Target: PqqD family protein, from Bacteria.

Target sequence: MFGKKSSNINYLELTPLTAKEFTYENGFVTILIPKFKNALFKSMIPKKKSPYIKIKLDELGSGVWIAIDGIKKVENIVTELSEQFGEKIHPAEERIIKYLTELYGHKFIGFKELQKA

Starting binder, an antibody Fv with heavy chain (H:) and light chain (L:), each numbered sequentially: VH: DVQLQESGPSLVKPSQTLSLTCSVTGDSVENIIWSWIRKFPGNRLEYMGYVYNSDISYYNPSLKSRISITRDTSKNQYYLDLNSVTTEDTATYYCANKFAYYWGQGTLVTVSA VL: DIVLTQSPATLSVTPGNSVSLSCRASQSISNYRHWYQQKSHESPRLLIKYDKRLLSGIPSRFRGRGRGTRFRLSINSVETEDFGMYFCQQSSNQLPTFGGGTKLEIK

In silico complex, binder last:
Amino acid sequence: MFGKKSSNINYLELTPLTAKEFTYENGFVTILIPKFKNALFKSMIPKKKSPYIKIKLDELGSGVWIAIDGIKKVENIVTELSEQFGEKIHPAEERIIKYLTELYGHKFIGFKELQKA
Amino acid sequence: DVQLQESGPSLVKPSQTLSLTCSVTGDSVENIIWSWIRKFPGNRLEYMGYVYNSDISYYNPSLKSRISITRDTSKNQYYLDLNSVTTEDTATYYCANKFAYYWGQGTLVTVSA
Amino acid sequence: DIVLTQSPATLSVTPGNSVSLSCRASQSISNYRHWYQQKSHESPRLLIKYDKRLLSGIPSRFRGRGRGTRFRLSINSVETEDFGMYFCQQSSNQLPTFGGGTKLEIK
């Protein structure tokens, strides 16, 4: 039996923030991850190659990403996306929290309430 | 409660640079997408672009060689610079958050000799 | 660019009657379709997101629906406070685009 992760956090009360650049086409988000943070190593990338690793989200993950505005709490995002996607995102709360938790773990998003002052 | 307020000149001469400031209160400009939108006299709205952080922005391709959108987190402000203006740039300029859900009050800028 | 064509350009109505505003996209888009109201001397105000979701504080006489390339805004029993400009918007691409607007005016 896996118990719940060691967390005292009610994710519904958190306000997510995107932490990466992205592109967005026809309802699909692609997250852009720099290959190198150091300017010296960036100059080593061949001119024909992208300086980014590109991670394309599926339709529902893209919807979650686009709903993040740094103002809405997760509970409001769940309501908004349930209305937008209907049965496609059911069960919405569970799936959206899972998406957000995965994005947070990869450092693609943050939460306003969890950042240091 | 987020509030946006535009400021800058109301009259700019052709060939000059139009420079506007958006002051943000009630939230930080850091880590949020902030944009500029303009409304022409014929009621046409045009999304101009956004700034995400100091190194990342997106510009409407129709403006790409003339536009710069930047921010200053210490002042909680972001800025529009539009170079080489013509009378066709006369419009009401709005600052707005991501995808124009929240809008500032708007400032009319006239480009005239 | 996704072009949005709004019709009609002007809609004259007697208060109490119902109206419908139309927006057509140049290509099929998902339900990233929104409606804004702009009254004289005010900034645009978001009324409806995702075809049919009313924002908080928006009266229930406003109703949206969308399918394929078309989406519509209906106002049941127009009130005097409803007169002004209405804009459709799509946000399915990195460059959001707006319709040309519909002026709702008293007949």
């Amino acid at each position: 039996m896996f118990g719940k992760k060691s967390s005292n956090i009610n994710y519904l009360e958190l306000t997510p923030l995107t932490a990466k650049e992205f592109t967005y086409e026809n309802g699909f988000v692609t997250i852009l991850i720099p290959k190198f943070k150091n300017a010296l190593f960036k100059s080593m990338i061949p001119k024909k190659k992208s300086p980014y690793i590109k991670i394309k989200l599926d339709e529902l993950g893209s919807g979650v990403w686009i709903a993040i505005d740094g103002i809405k709490k997760v509970e409001n995002i769940v309501t908004e996306l349930s209305e937008q996607f209907g049965e496609k995102i059911h069960p919405a709360e569970e799936r959206i929290i899972k998406y957000l938790t995965e994005l947070y773990g990869h450092k693609f998003i943050g939460f306003k309430e969890l950042q240091k002052a | 409660d987020v509030q946006l307020q535009e400021s800058g000149p109301s009259l700019v001469k052709p060939s000059q640079t139009l420079s506007l400031t958006c002051s943000v209160t009630g939230d930080s400009v850091e880590n949020i997408i902030w944009s500029w939108i303009r409304k022409f006299p014929g009621n046409r709205l045009e999304y101009m672009g956004y700034v995400y952080n100091s190194d990342i922005s997106y510009y409407n391709p129709s403006l790409k060689s003339r536009i710069s959108i930047t921010r200053d987190t210490s002042k909680n402000q972001y800025y529009l610079d539009l170079n080489s203006v013509t009378t066709e740039d006369t419009a009401t300029y709005y600052c707005a958050n991501k995808f124009a859900y929240y809008w500032g009050q708007g400032t009319l800028v006239t480009v005239s000799a | 660019d996704i072009v949005l064509t709004q019709s009609p350009a002007t809609l004259s109505v007697t208060p109490g009657n119902s109206v419908s505003l139309s927006c057509r996209a140049s290509q099929s888009i998902s339900n990233y379709r929104h409606w804004y109201q702009q009254k004289s001397h005010e900034s645009p105000r978001l009324l409806i997101k995702y075809d049919k979701r009313l924002l908080s504080g928006i009266p229930s006489r406003f109703r949206g629906r969308g399918r394929g390339t078309r989406f519509r805004l209906s106002i049941n029993s127009v009130e005097t406070e409803d007169f002004g400009m209405y804009f459709c918007q799509q946000s399915s691409n990195q460059l959001p685009t707006f319709g040309g607007g519909t002026k709702l005016e008293i007949k």

Every structure here is a computed model, and every binding effect was inferred from how the modelled interface scored; nothing was measured.

### Variant 1: L:N93S

The first change, L:N93S, fell in CDR-L3. In the starting design, the side chain of L:N93 hydrogen-bonded to the backbone of target N26. With L:N93S, the association of the binder with the target was predicted to deteriorate, and the starting design remained the incumbent. The model did not place the serine with confidence, so its contacts cannot be described. Serine is shorter than asparagine and lacks the amide, so it may have been less able to keep the bond to N26.

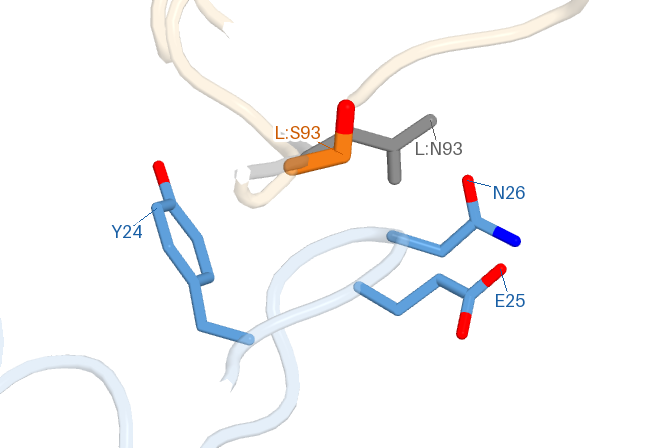
Close-up of L:N93S near target Y24, E25 and N26, with the old side chain in gray, the new one in orange and target residues in blue. Dashes in these pictures mark polar contacts in a single prediction; the text counts only contacts that most of the models share.

### Variant 2: H:N31Y + H:I56M + L:R53S

Three changes were made together. H:N31, in CDR-H1, made only marginal contact with target L17 and Q115. H:I56, in CDR-H2, rested against target E21. L:R53, in CDR-L2, lay against target E83 and formed a salt bridge with it. Given H:N31Y + H:I56M + L:R53S, the model expected improved binding, and the variant became the incumbent. H:Y31 now packed against L17, H:M56 kept its contact with E21, and L:S53 replaced the salt bridge with a hydrogen bond to E83. H:F99 also gained contact with target D69. The tyrosine probably helped by covering hydrophobic L17, but the three changes were not separated.

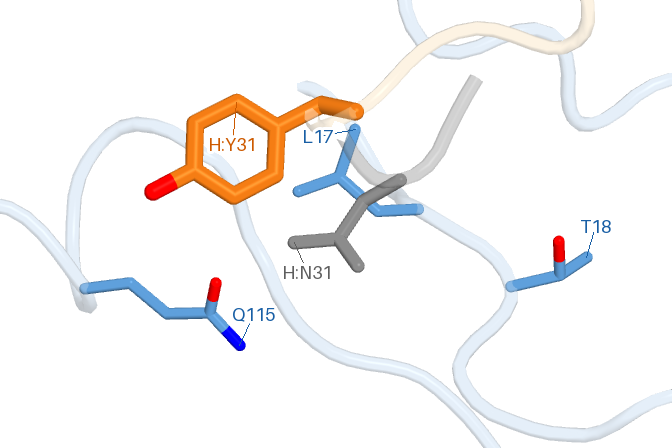
Close-up of H:N31Y near target L17, T18 and Q115.

### Variant 3: L:N31L

L:N31, in CDR-L1, packed against target Q84 and hydrogen-bonded to both its side chain and its backbone. CDR-L1: L:N31L in the binder was predicted to weaken binding to the target, so the incumbent stood. The leucine lay against target F85 instead, a hydrophobic contact. Leucine's side chain cannot hydrogen-bond, and the new contact apparently did not repay the loss of those to Q84.

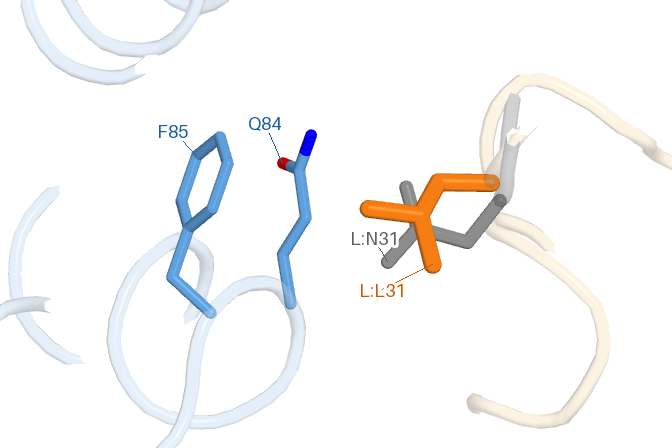
Close-up of L:N31L near target Q84 and F85.

### Variant 4: H:N97L + H:Y102F

Both changes were in CDR-H3. H:N97 only grazed target I71, while H:Y102 packed against the same residue. Honestly, the H:N97L + H:Y102F mutant looked like a step backward in the predictions, and it was not carried forward. Neither new side chain held a steady contact with the target. Elsewhere, H:D27 lost its salt bridge with target K112, and H:I32 lost its packing on target G70 and I71. Since both new residues are hydrophobic, a simple loss of greasy character does not explain the result, and the contacts do not show which change was responsible.

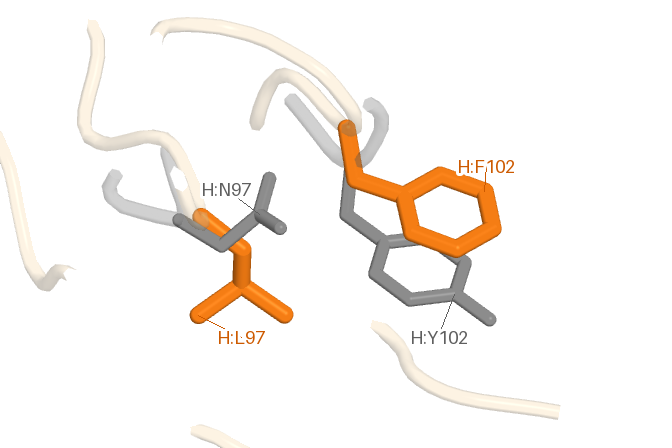
Close-up of H:N97L and H:Y102F, with the old binder laid onto the new pose and no target residue close enough to be drawn.

### Variant 5: H:Y52Q + L:R33L

H:Y52, in CDR-H2, packed against target F22, and its side chain hydrogen-bonded to that residue's backbone. L:R33, in CDR-L1, had no steady target contact. With H:Y52Q + L:R33L in place, predicted binding fell, and the incumbent was kept. H:Q52 preserved the hydrogen bond and touched target E21 as well as F22, while H:M56 gained contact with target Y52. On the light chain, however, L:N31 lost its side-chain hydrogen bond and packing with Q84, and L:Y50 lost its hydrogen bond to target E80. Those losses fit the poorer prediction, though they cannot be assigned to either change.

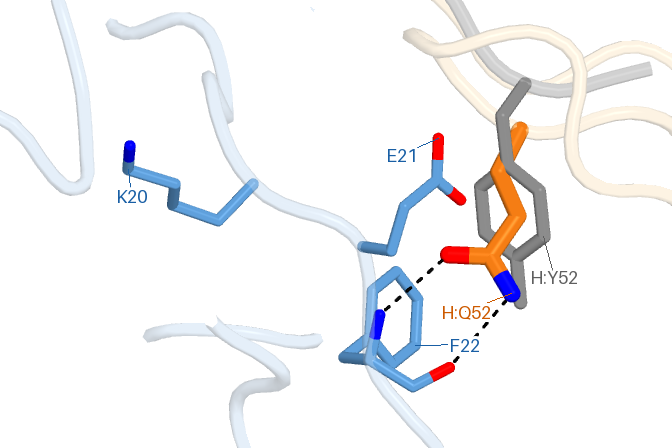
Close-up of H:Y52Q near target K20, E21 and F22.

### Variant 6: L:Y32F

L:Y32, in CDR-L1, packed against target G27. L:Y32F removes only the hydroxyl group and keeps the aromatic ring. With this change, the association of the binder with the target was predicted to deteriorate badly, and the incumbent stayed. No reliable placement emerged for the phenylalanine. The result suggests that the hydroxyl matters, but the contacts do not show how.

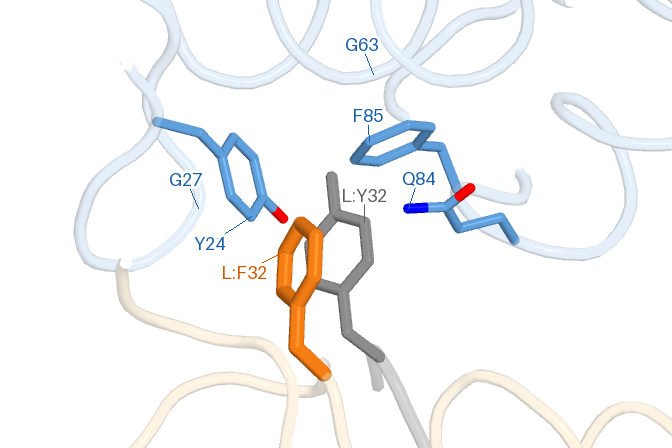
Close-up of L:Y32F near target Y24, G27, G63, Q84 and F85.

### Variant 7: H:M56K + L:S91L

H:M56 packed against target E21. L:S91, in CDR-L3, used its backbone to hydrogen-bond with target Y24. Given H:M56K + L:S91L, the model expected greatly diminished binding, and neither change was retained. Neither new residue was confidently placed. A lysine near E21 is reasonable on charge alone, so the bulkier leucine at L:91 is one suspect, but the pair was not separated.

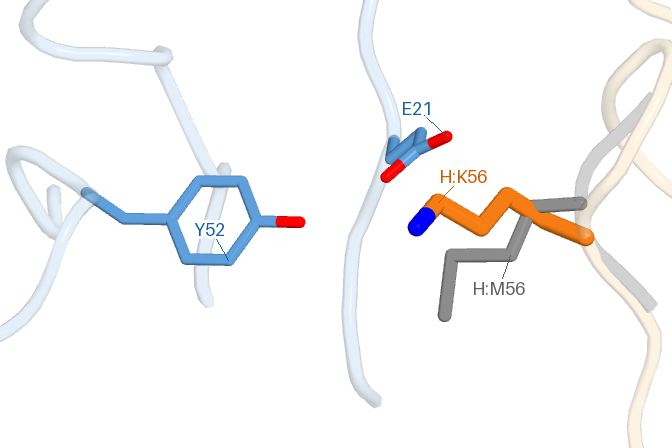
Close-up of H:M56K near target E21 and Y52, with the variant laid onto the earlier design's pose.

### Variant 8: H:I32Y + H:M56R

H:I32, in CDR-H1, packed against target G70 and I71, and H:M56 again lay against E21. CDR-H1 and CDR-H2: H:I32Y + H:M56R in the binder was predicted to weaken binding to the target, leaving the incumbent in place. Yet H:Y32 kept both of the isoleucine's contacts, and H:R56 added a salt bridge with E21. The listed contacts therefore do not explain the decline. They do show that an extra salt bridge need not bring a better prediction.

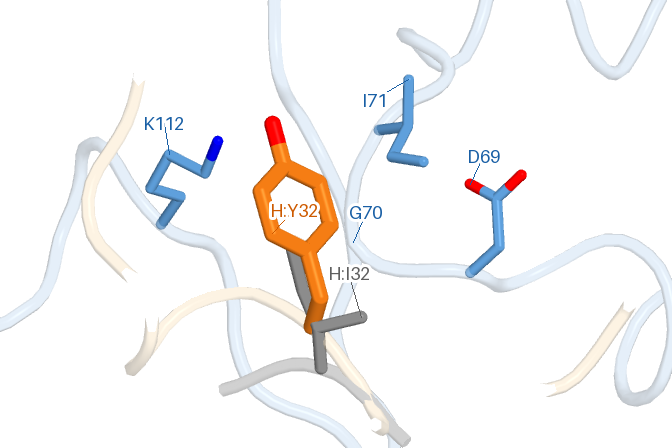
Close-up of H:I32Y near target D69, G70, I71 and K112.

### Variant 9: L:S91G

L:S91 still offered its backbone to target Y24 in a hydrogen bond. Honestly, the L:S91G mutant looked like an improvement in the predictions, and it became the incumbent. L:G91 kept the same bond, which never depended on the serine side chain. The side chain of L:Q94 gained a hydrogen bond to the backbone of F22, while H:I33 lost its packing on F22 and H:Y52 its hydrogen bond to that backbone. The smaller glycine may have let the loop fit more easily.

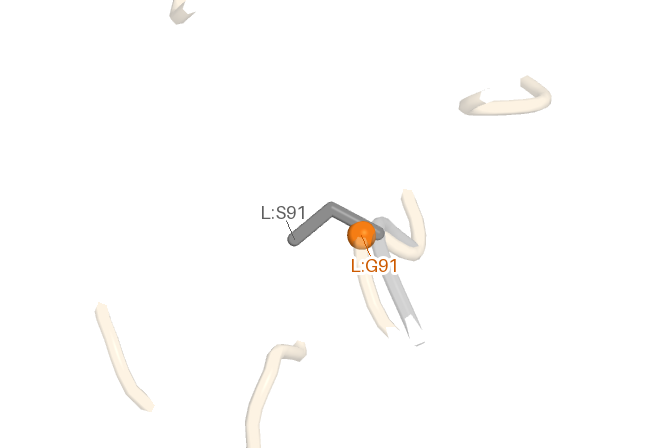
Close-up of L:S91G, with no target residue close enough to be drawn.

### Variant 10: H:D27K + H:I33F + L:G91Y

H:D27, in CDR-H1, formed a salt bridge with target K112. H:I33, in the same loop, made slight contact with target I68 and D69, and L:G91 kept its backbone bond to Y24. With H:D27K + H:I33F + L:G91Y in place, predicted binding fell sharply, and the incumbent was unchanged. H:K27 lost the salt bridge and only brushed I71. H:F33 gained packing on F22 and D69, and L:Y91 preserved the bond to Y24. Putting a positive charge where an acid had paired with K112 probably hurt, although the other two changes may have contributed.

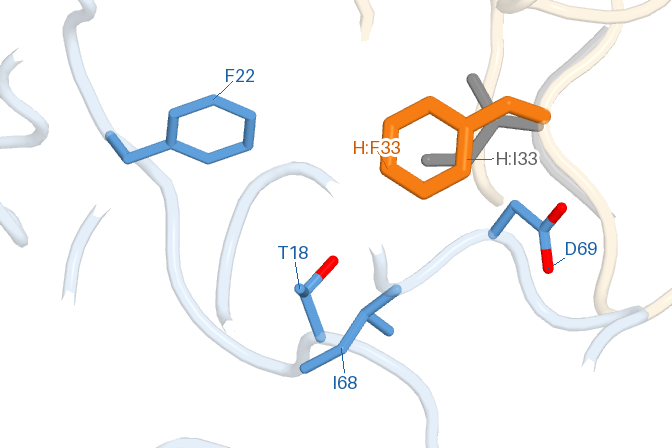
Close-up of H:I33F near target T18, F22, I68 and D69.

### Variant 11: H:D27E + L:Q27D + L:S53R

H:D27 was paired with K112, L:Q27 in CDR-L1 had no steady target contact, and L:S53 came only marginally close to E83. With H:D27E + L:Q27D + L:S53R, the association of the binder with the target was predicted to deteriorate, so the incumbent remained. H:E27 kept the salt bridge, and L:D27 still touched nothing steadily. L:R53 formed a salt bridge with E83 and packed on E80 and E83, and L:S92 gained contact with N26. Against this, L:K49 lost its packing on E80 and sat near the like-charged target K72, while H:Y101 lost a hydrogen bond to E80. The new arginine may have disturbed L:K49, but no single change can be blamed.

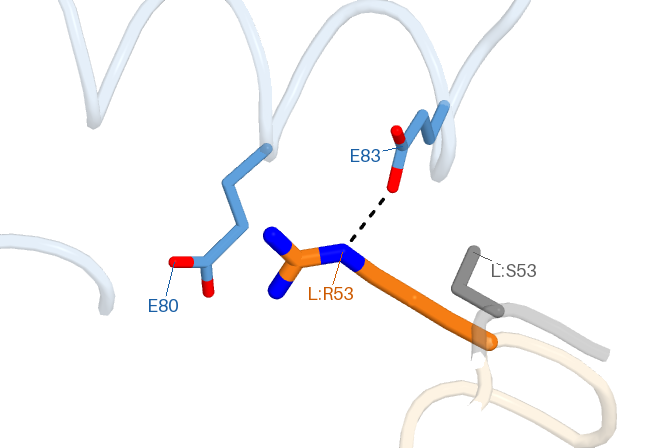
Close-up of L:S53R near target E80 and E83.

### Variant 12: H:S57T + L:S92Y

H:S57, in CDR-H2, had no steady target contact. L:S92, in CDR-L3, shared backbone-to-backbone hydrogen bonds with target N26 and G27. Given H:S57T + L:S92Y, the model expected improved binding, and the variant became the incumbent. H:T57 remained without contact. L:Y92 kept the backbone bonds, packed against N26 and G27, and added a side-chain hydrogen bond to N26's backbone. H:M56 gained contact with F22, while L:Y32 lost packing on Q84. The larger aromatic side chain is the likelier source of the gain, though it was not tested alone.

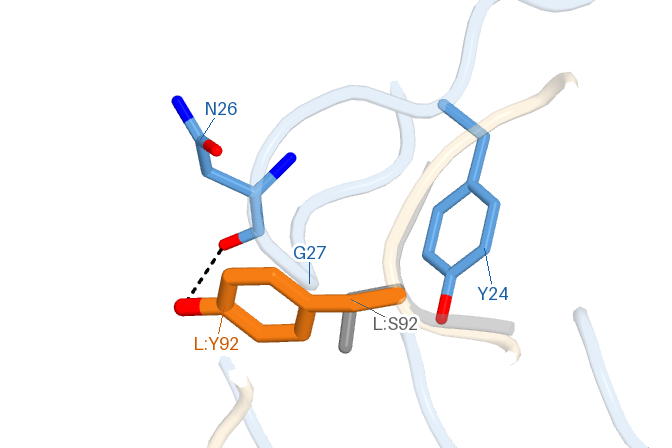
Close-up of L:S92Y near target Y24, N26 and G27.

### Variant 13: H:N53Y + L:Y50H

The side chain of H:N53, in CDR-H2, hydrogen-bonded to the backbone of target T18. L:Y50, in CDR-L2, hydrogen-bonded to E80 and packed on E80 and Q84. CDR-H2 and CDR-L2: H:N53Y + L:Y50H in the binder was predicted to strengthen binding to the target, and it became the incumbent. H:Y53 packed on L17 and hydrogen-bonded to Q115. L:H50 kept both packing contacts and moved its hydrogen bond to Q84. H:Y31 also reached Q115, and H:I33 gained packing and a backbone-to-backbone hydrogen bond with D69, while H:M56 lost F22. Tyrosine can offer both a ring and a polar group, which suits L17 beside Q115, but credit remains shared.

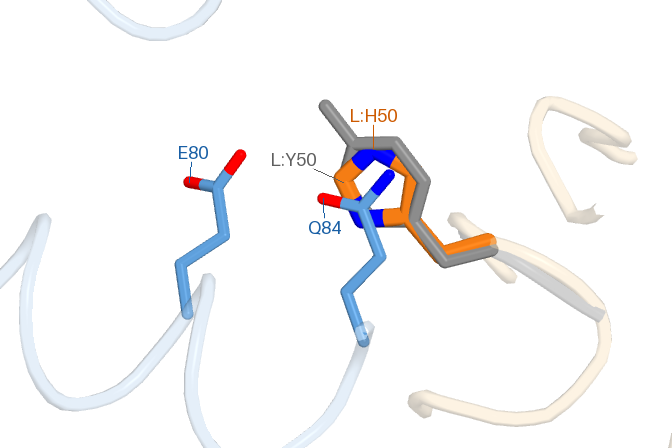
Close-up of L:Y50H near target E80 and Q84.

### Variant 14: L:Y32R

L:Y32 now had only light contact with target Y24, G63, Q84 and F85. Honestly, the L:Y32R mutant looked like a step backward in the predictions, and the incumbent was kept. The arginine hydrogen-bonded to Y24, but L:K49 lost its packing on E80, and L:H50 lost both its packing on and hydrogen bond to Q84. Replacing a neutral aromatic ring with a positive charge may have unsettled these neighbors.

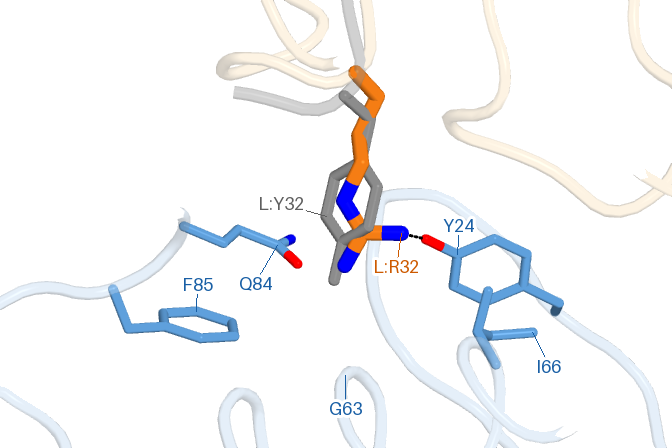
Close-up of L:Y32R near target Y24, G63, I66, Q84 and F85.

### Variant 15: L:H50Q + L:Y92L

L:H50 packed on E80 and Q84 and hydrogen-bonded to Q84. L:Y92 held N26 and G27 through packing and backbone hydrogen bonds, with a further side-chain bond to N26's backbone. With L:H50Q + L:Y92L in place, predicted binding fell sharply, and the incumbent stood. L:Q50 kept only the hydrogen bond. L:L92 still packed on N26 and G27, but its hydrogen bonds to them were gone, replaced by one from its backbone to Y24. H:Y53 gained contact with target A19. Leucine's nonpolar side chain could not replace the tyrosine's polar contact, although L:H50Q may also have contributed.

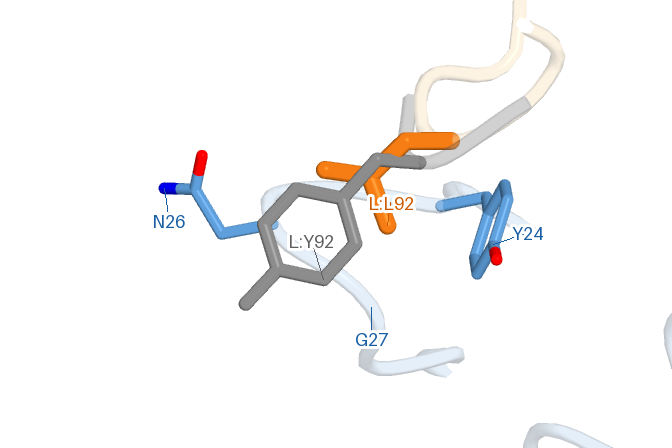
Close-up of L:Y92L near target Y24, N26 and G27.

### Variant 16: H:F99W + H:Y101H + L:H50D

H:F99, in CDR-H3, packed on target I66, A67 and D69. Nearby H:Y101 made faint contact with D69, K72 and E80, and L:H50 held E80 and Q84 as before. With H:F99W + H:Y101H + L:H50D, the association of the binder with the target was predicted to deteriorate badly, and the incumbent was retained. H:W99 lost A67, H:H101 had no steady contact, and L:D50 kept only packing on Q84. H:Y53 gained A19, but H:Y52 lost T18, H:K98 lost its hydrogen bond to I66's backbone, and L:K49 lost packing on E80. An aspartate near E80 would be expected to repel it, which may explain part of the decline.

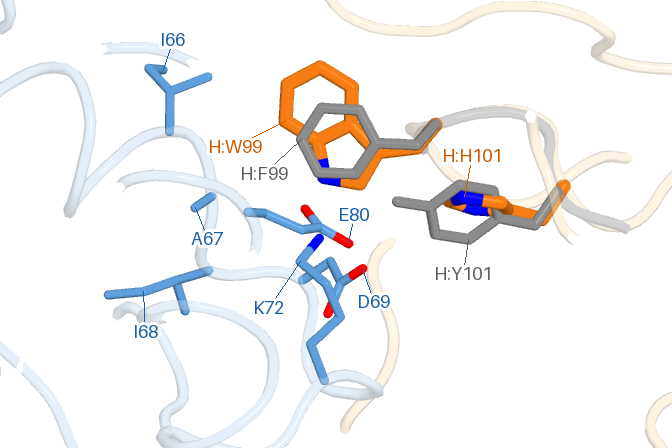
Close-up of H:F99W and H:Y101H near target I66, A67, I68, D69, K72 and E80.

### Final design

The best design overall was the incumbent set by H:N53Y + L:Y50H, predicted to bind far better than the starting design. It carried H:N31Y, H:N53Y, H:I56M, H:S57T, L:Y50H, L:R53S, L:S91G and L:S92Y.

Final binder: VH: DVQLQESGPSLVKPSQTLSLTCSVTGDSVEYIIWSWIRKFPGNRLEYMGYVYYSDMTYYNPSLKSRISITRDTSKNQYYLDLNSVTTEDTATYYCANKFAYYWGQGTLVTVSA VL: DIVLTQSPATLSVTPGNSVSLSCRASQSISNYRHWYQQKSHESPRLLIKHDKSLLSGIPSRFRGRGRGTRFRLSINSVETEDFGMYFCQQGYNQLPTFGGGTKLEIK

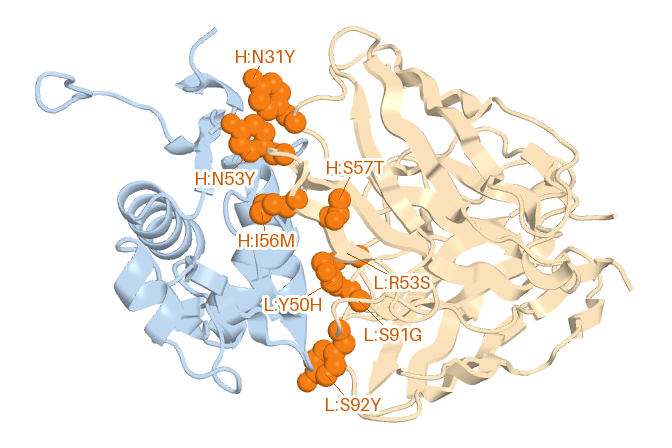
The whole final complex, with the target in pale blue, the binder in pale orange and the side chains that differ from the start as orange spheres.

### What this target wants from a binder

The predictions favored a polar, closely fitted light chain. L:N31 should keep its amide for Q84, and L:N93 its side-chain bond to N26; each was supported by a single-change variant. L:32 favored tyrosine over both phenylalanine and arginine. At L:91, glycine did better than serine, and the variants with leucine or tyrosine there fared much worse, though always alongside other changes. L:92 appeared to suit tyrosine, which can both cover N26 and G27 and hydrogen-bond. L:50 appeared to suit histidine beside E80 and Q84, whereas glutamine and aspartate appeared only in much poorer combinations.

On the heavy chain, tyrosines at H:31 and H:53 suited the patch formed by L17 and Q115. An acid at H:27 suited K112, and lysine there should be avoided. H:I32, H:F99 and H:Y102 supplied hydrophobic or aromatic contact around I66 and I71, and the variants that altered them all fared worse, though never through one change alone.

Added charge deserved caution. Arginine at H:56 or L:53 formed a salt bridge with a target glutamate, yet both variants were predicted to bind less well. Methionine and serine, respectively, are the better-supported choices at those positions, with the doubt that each was tested only alongside other changes.